# Editing a nanobody against a heavy metal transport protein

How does a binder grip a surface that is both oily and charged? On this heavy metal transport/detoxification protein from the Microgenomates group, the site spans two helices, where leucine and isoleucine sit among glutamates and a lysine. Covering the nonpolar groups risks cutting their charged neighbors off from water.

All structures and binding outcomes here came from computation, and none was measured.

The target sequence: MFDRLKKMFGKSEAPVGTTTWTAHISGMHCGSCAMNIDSALEELDGVIDAHTDYRSNTLTLRVKAEFSTNLENEKKVREIVAGLGYKMEKVER

The starting nanobody: QVQLQESGGGLVQPGGSLRLSCAASGTTDSLGLMGWYRQAPGKERELVASIARAGVTYYAESVEGRFTISRDNVKNTLYLQMNSLKPEDTAMYYCRDFIYDSWGQGTQVTVSS

In silico complex, binder last:
Amino acid sequence: MFDRLKKMFGKSEAPVGTTTWTAHISGMHCGSCAMNIDSALEELDGVIDAHTDYRSNTLTLRVKAEFSTNLENEKKVREIVAGLGYKMEKVER
Amino acid sequence: QVQLQESGGGLVQPGGSLRLSCAASGTTDSLGLMGWYRQAPGKERELVASIARAGVTYYAESVEGRFTISRDNVKNTLYLQMNSLKPEDTAMYYCRDFIYDSWGQGTQVTVSS
Repeated sequence: MFDRLKKMFGKSEAPVGTTTWTAHISGMHCGSCAMNIDSALEELDGVIDAHTDYRSNTLTLRVKAEFSTNLENEKKVREIVAGLGYKMEKVER
Repeated sequence: QVQLQESGGGLVQPGGSLRLSCAASGTTDSLGLMGWYRQAPGKERELVASIARAGVTYYAESVEGRFTISRDNVKNTLYLQMNSLKPEDTAMYYCRDFIYDSWGQGTQVTVSS
């Protein structure tokens, strides 16, 4: 029941003061790759959660609005992903 | 904030070895993704190696097989074992905390006969 309510309201609706980034991640070959990306990014102040799907090569990142308006933060996310040996592409907000 | 202090650099002959250390201190006890960068004169700073909290590593092609990154999560210390050193490894080496975007002051490595 609750999952259907999430489906009705949730995907396009961010909580107040949050925004969602999506990105393509290249170089992943397994689920542990995705978990390492998620864990590292969730340590950043201003990141609410991260979800990387290695099969679709997609990162979904929910961030506070002020995180999204600071241009240095996209660079920081890219550098963390690069520091793990992967490449972040096609960032959409 | 996290403060980083490198040590272990020096002068070494080609084929030699050095072990760099990076001691972390500050308001946090838990380190996330850490790495070593280097900058040779006239060149851009480049990533040499990184290690995630869980121990997964990455190496630049130029050092893979010769350098080994490791960490001690109890001491919050990052290490770089550098073997089979070449003159082109000569650079200032920097420790980086990717999460706090903190850098050390650097330690010089010089490989020369």

Numbering runs sequentially along each chain, without an antibody scheme. Each candidate was built on and compared with the working design, the best so far.

## I99L

The nanobody's Ile99, in CDR3, rested against the target's Glu43 and Leu44, and its backbone hydrogen-bonded to Lys76. The predicted call on I99L was reduced binding.

Leucine only grazed Leu44 and Lys76, and the nanobody's Arg53 lost its salt bridge to Glu43. The two side chains are isomers, so branching probably mattered. Ile99 stayed.

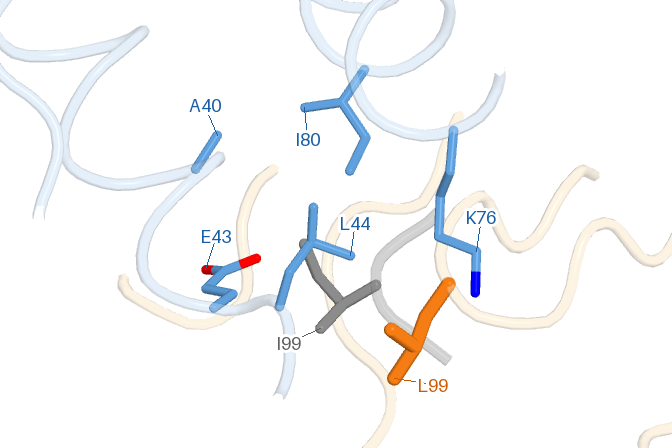
I99L near the target's Glu43, Leu44 and Lys76, with the old side chain gray, the new one orange and target residues blue. Each close-up shows one of several predicted models, with close polar atoms joined by dashes; the discussion ignores those that don't recur across predictions.

## F98E/I99F

Phe98 lay against the target's Glu79, Ile80 and Gly83, next to Ile99 on Glu43 and Leu44. With F98E/I99F, the modelled complex seemed much more loosely bound.

No reliable pose emerged. An acid beside Glu79 or a bulky ring at 99 could have been responsible, and both were dropped.

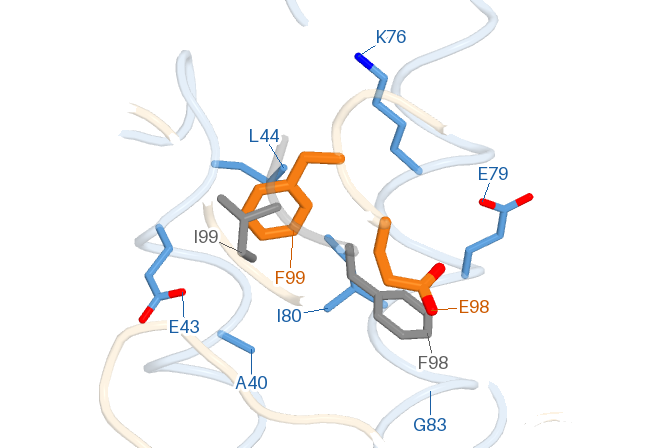
F98E/I99F with the target's Glu43, Leu44, Glu79 and Ile80.

## S50R/I99M

Ser50, in CDR2, hydrogen-bonded to the backbone of the target's Gly83, while Ile99 covered Glu43 and Leu44. S50R/I99M was predicted to hurt binding badly.

The candidate had no convincing placement and was discarded. Arginine may have been too large for serine's space, though methionine could share the blame.

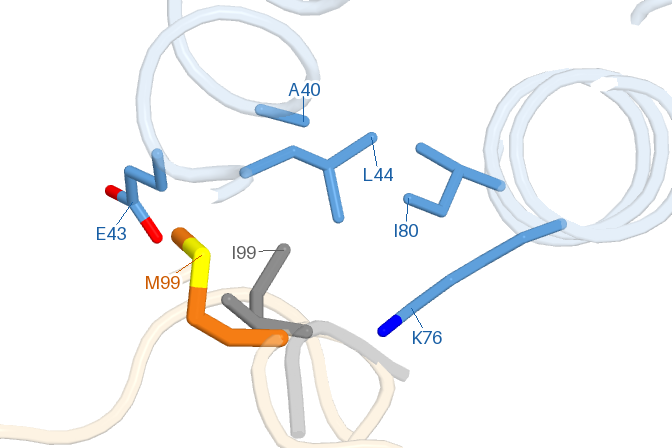
I99M, overlaid on the earlier design's pose, near the target's Glu43, Leu44 and Lys76.

## L33F/A54R

Leu33, in CDR1, touched the target's Ile80, Gly83 and Leu84, while Ala54, in CDR2, had no lasting contact. For L33F/A54R, the prediction was greatly enhanced binding.

Phe33 kept leucine's partners, reached Ala40 and made a backbone hydrogen bond to Glu43. Arg54 merely brushed Ser39, and the nanobody's Arg53 traded its Glu43 salt bridge for a backbone hydrogen bond. A ring spanning both helices plausibly helped, although the edits were not separated. This became the working design.

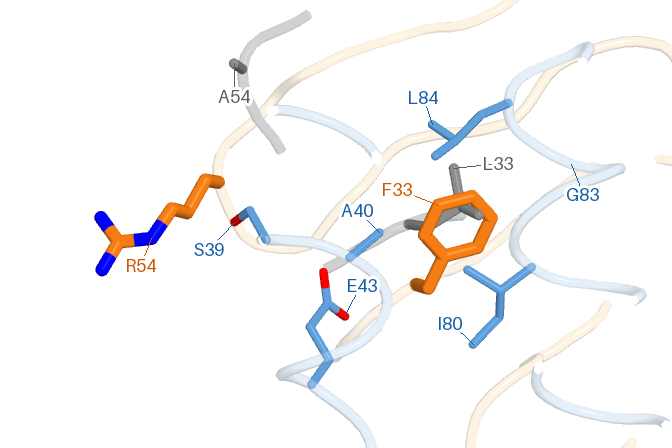
L33F/A54R with the target's Ser39, Ala40, Glu43, Ile80 and Leu84.

## I99T

Ile99 still sat on the target's Glu43 and Leu44. With I99T, the complex was predicted to be far less tightly bound.

Threonine scarcely reached Lys76, and the pose shifted, taking the nanobody's Phe33 off Ile80 and Gly83. Threonine branches like isoleucine but is smaller and polar, so branching alone seemed insufficient. The edit was dropped.

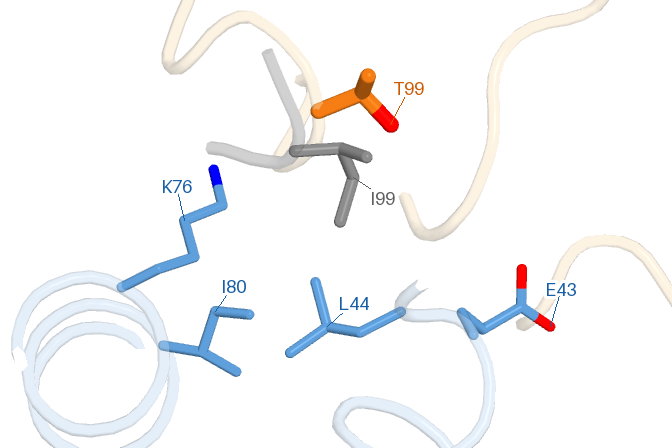
I99T beside the target's Glu43, Leu44 and Lys76.

## I99Q

The next candidate swapped the same isoleucine, with its Glu43 and Leu44 contacts, for glutamine. I99Q appeared to hurt predicted binding severely.

Gln99 still touched the target's Leu44, kept the backbone bond to Lys76 and added a hydrogen bond to Asp45's backbone, but left Glu43. The extra bond apparently could not replace a snug nonpolar fit, and Ile99 remained.

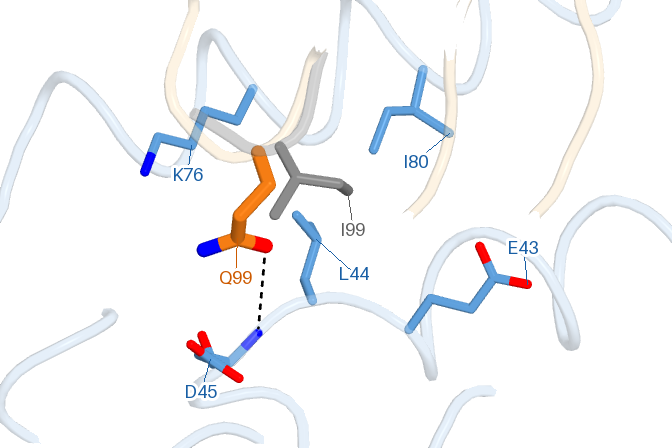
I99Q with the target's Glu43, Leu44, Asp45 and Lys76.

## F33L/I99L

Phe33 stretched from the target's Ala40 to Leu84, and Ile99 held Glu43, Leu44 and Lys76. The computed verdict on F33L/I99L was sharply reduced binding.

Leu33 gave up Ala40 and the backbone bond to Glu43, while Leu99 lost the one to Lys76. Both losses may have contributed, and neither edit was kept.

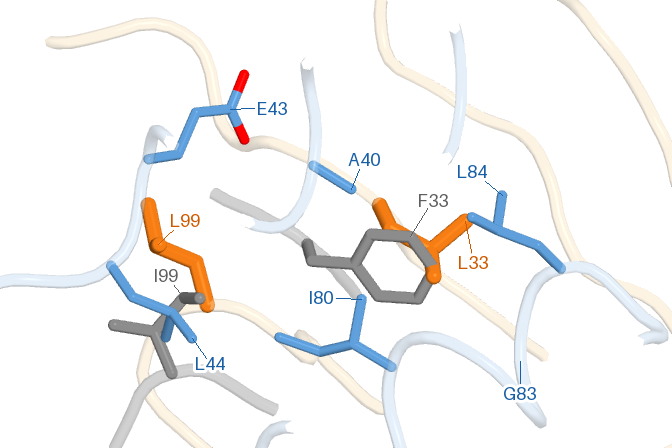
F33L/I99L among the target's Ala40, Glu43, Leu44, Ile80 and Leu84.

## F33L/R54S

Phe33 bridged the target's helices, whereas Arg54 only skimmed Ser39. With F33L/R54S, the predicted complex seemed looser.

Leu33 retained just Ile80 and Leu84, and Ser54 grazed Asn36. The nanobody's Arg53 regained its Glu43 salt bridge, which apparently did not compensate. The missing ring was the likelier cause, though it was not isolated. The working design stood.

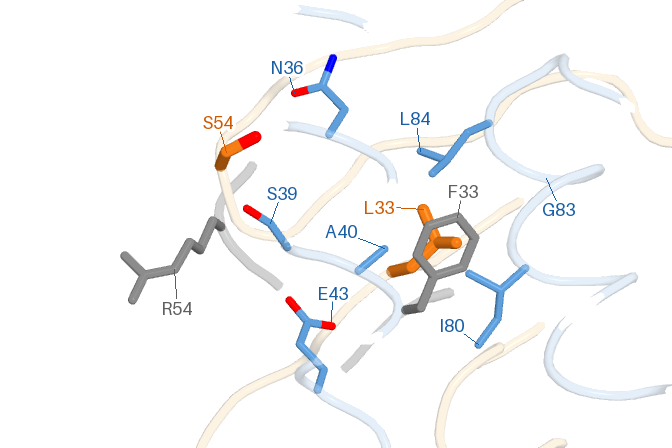
F33L/R54S with the target's Asn36, Ser39, Ala40, Ile80 and Leu84.

## F98V

Phe98 now leaned on the target's Glu79 and Ile80. F98V seemed roughly neutral for predicted binding.

Valine kept both contacts and added Lys76, while the nanobody's Tyr37 gained a hydrogen bond to Glu79. A ring therefore looked dispensable here, but with no clear gain, Phe98 stayed.

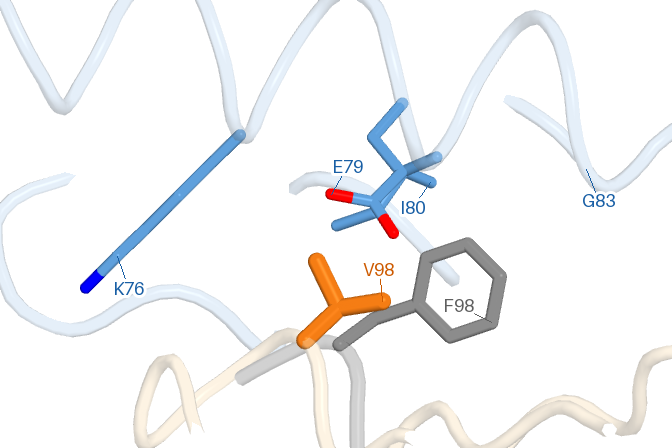
F98V against the target's Lys76, Glu79 and Ile80.

## F33L/F98I

Both phenylalanines touched the target's Ile80, with Phe33 also reaching Ala40 and Phe98 reaching Glu79. The predicted call on F33L/F98I was a steep drop in binding.

No dependable pose was found, leaving no contacts to explain it. Perhaps losing both rings removed too much nonpolar surface. The pair was rejected.

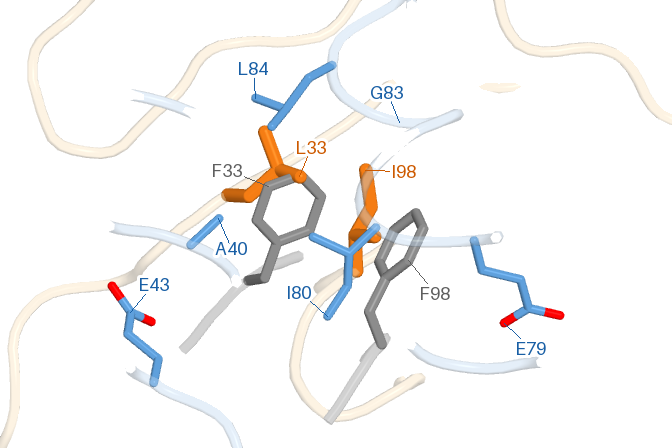
F33L/F98I with the target's Ala40, Glu79, Ile80 and Leu84.

## V56R

Val56, in CDR2, sat against the target's Asn36. With V56R, the modelled complex seemed more tightly bound.

Arg56 lay on Met35 and the pose shifted. The nanobody's Phe33 exchanged Ile80 and Gly83 for Asn36 and Ser39, and Tyr37 hydrogen-bonded to Gly83's backbone. No new salt bridge appeared, so arginine's reach may have mattered. I99T had produced a similar shift, which suggested that movement alone was not the benefit. V56R joined the working design.

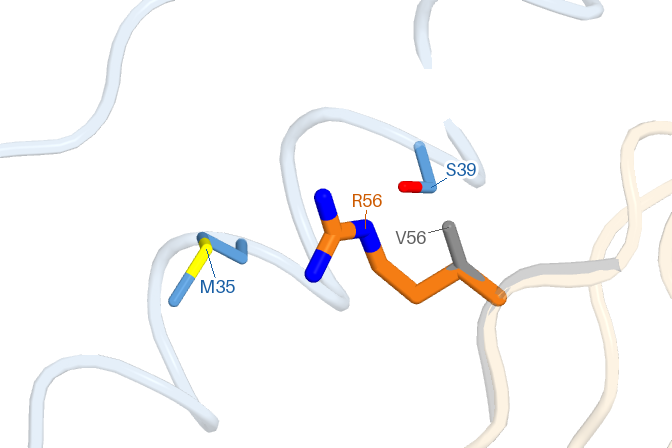
V56R near the target's Met35 and Ser39, with the old binder overlaid on the new pose.

## S50T/Y100R

Ser50 now hydrogen-bonded to the target's Asn36, and Tyr100, in CDR3, lightly touched Lys76. S50T/Y100R was predicted to help binding.

Thr50 preserved the hydrogen bond, Arg100 only brushed Lys76, and the nanobody's Ile99 picked up packing against Leu44. These small changes did not reveal which edit helped or why. Both were carried forward.

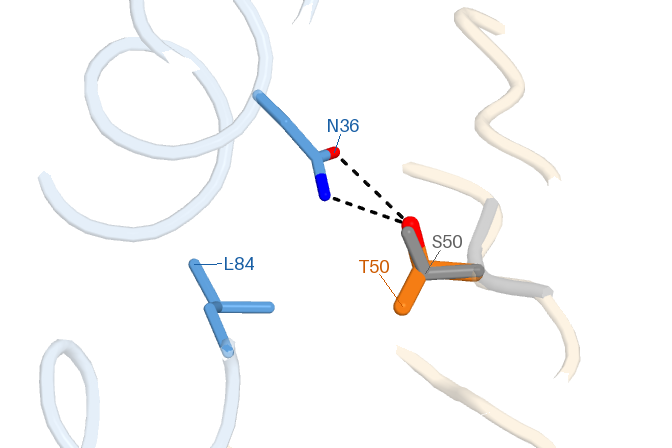
S50T beside the target's Asn36 and Leu84.

## F33R/T50S

Phe33 was nestled among the target's Asn36, Ser39, Ala40, Glu43 and Leu84, and Thr50 bonded to Asn36. For F33R/T50S, the prediction was greatly reduced binding.

The nanobody adopted a different pose, with Arg33 on Met35 and Ser39 and salt-bridged to Glu42, and Ser50 on Met35. Serine had served in earlier working designs, so suspicion fell on putting a charge in the ring's partly nonpolar seat. Neither edit was kept.

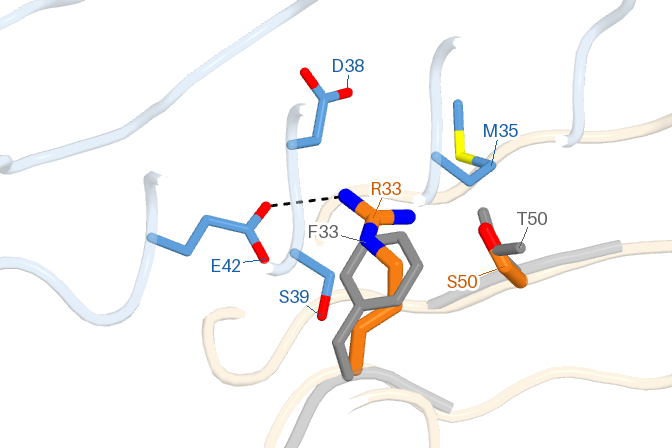
F33R/T50S near the target's Met35, Ser39 and Glu42, with the old binder overlaid on the new pose.

## R96G

Arg96, in CDR3, made only glancing contact with the target's Glu79 and Gly83. With R96G, the computed complex seemed more loosely bound.

Glycine had no stable contact, and the nanobody's Phe98 lost a backbone hydrogen bond to Lys76. Arginine may have supported the loop's shape, so it stayed.

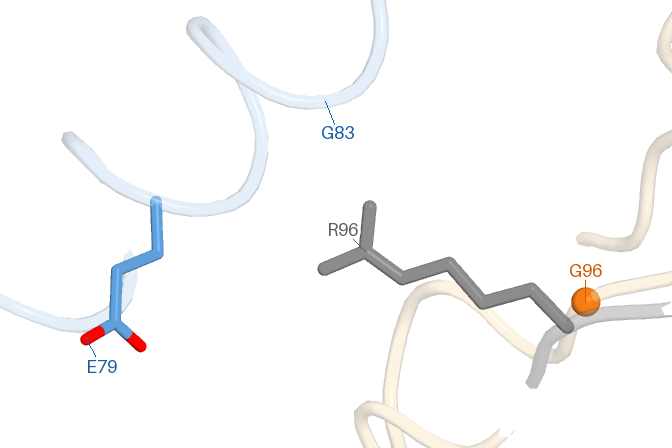
R96G near the target's Glu79 and Gly83.

## F33D/I99L

Phe33 and Ile99 both pressed on the target's Glu43, with the ring also on Ala40 and Leu84 and isoleucine on Leu44. F33D/I99L looked very damaging to predicted binding.

The candidate lacked a credible pose and was set aside. Aspartate beside Glu43 probably added repulsion and lost packing, on top of a leucine edit that had already fared poorly.

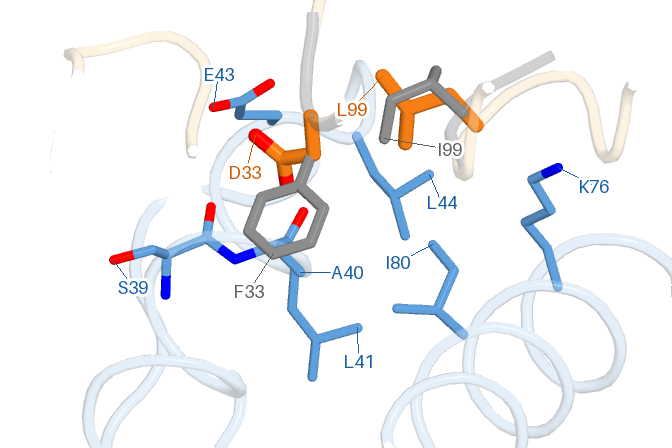
F33D/I99L, overlaid on the earlier design's pose, with the target's Ala40, Glu43 and Leu44.

## R54P/R96K

Arg54 had by now formed a salt bridge with the target's Glu42, while Arg96 grazed Glu79 and Gly83. The predicted call on R54P/R96K was much weaker binding.

Pro54 just brushed Glu43, and Lys96 found no steady partner. The lost salt bridge, proline's backbone constraint or lysine's shorter reach could each have contributed. Both arginines stayed.

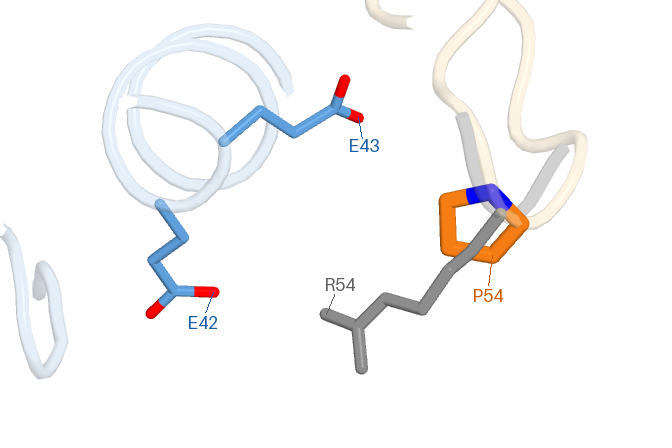
R54P beside the target's Glu42 and Glu43.

## The final design

The best design came from the S50T/Y100R candidate and carried L33F/S50T/A54R/V56R/Y100R. It was predicted to bind far better than the start, with a confidently modelled interface.

Its sequence: QVQLQESGGGLVQPGGSLRLSCAASGTTDSLGFMGWYRQAPGKERELVATIARRGRTYYAESVEGRFTISRDNVKNTLYLQMNSLKPEDTAMYYCRDFIRDSWGQGTQVTVSS

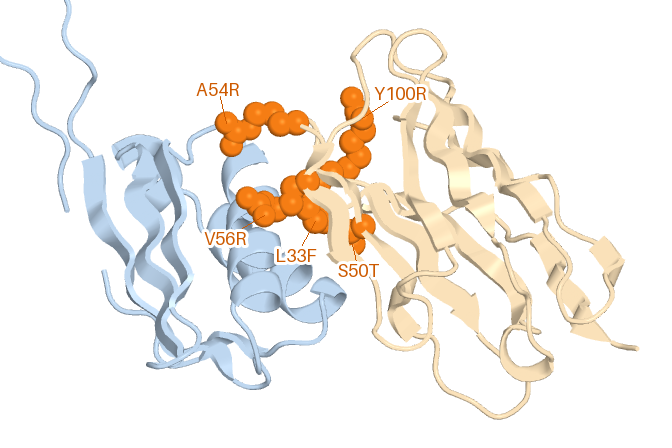
The final complex, with the target pale blue, the binder pale orange and side chains that differ from the start as orange spheres.

## What this target wants

The predictions favored two nonpolar anchors on the nanobody: phenylalanine at 33, reaching from the target's Ala40 to Leu84, and isoleucine at 99, covering Glu43 and Leu44. Both also made backbone hydrogen bonds. Position 98 accepted phenylalanine or valine, at least before the pose shifted.

Around them, the predictions favored a small hydroxyl side chain at 50 for the target's Asn36, and arginines at 54 for Glu42, at 56 for Met35 and at 96 near Glu79. The nanobody's Tyr37, Leu47, Arg53 and Tyr58 added support, while Arg100's contribution remained unresolved.

The predictions argued against replacing Ile99, even with leucine, and against glycine at 96. Candidates with leucine or a charge at 33, glutamate at 98, arginine at 50 or proline at 54 also lost to the working design, though always alongside another edit. A new hydrogen bond or salt bridge did not make up for a disturbed anchor.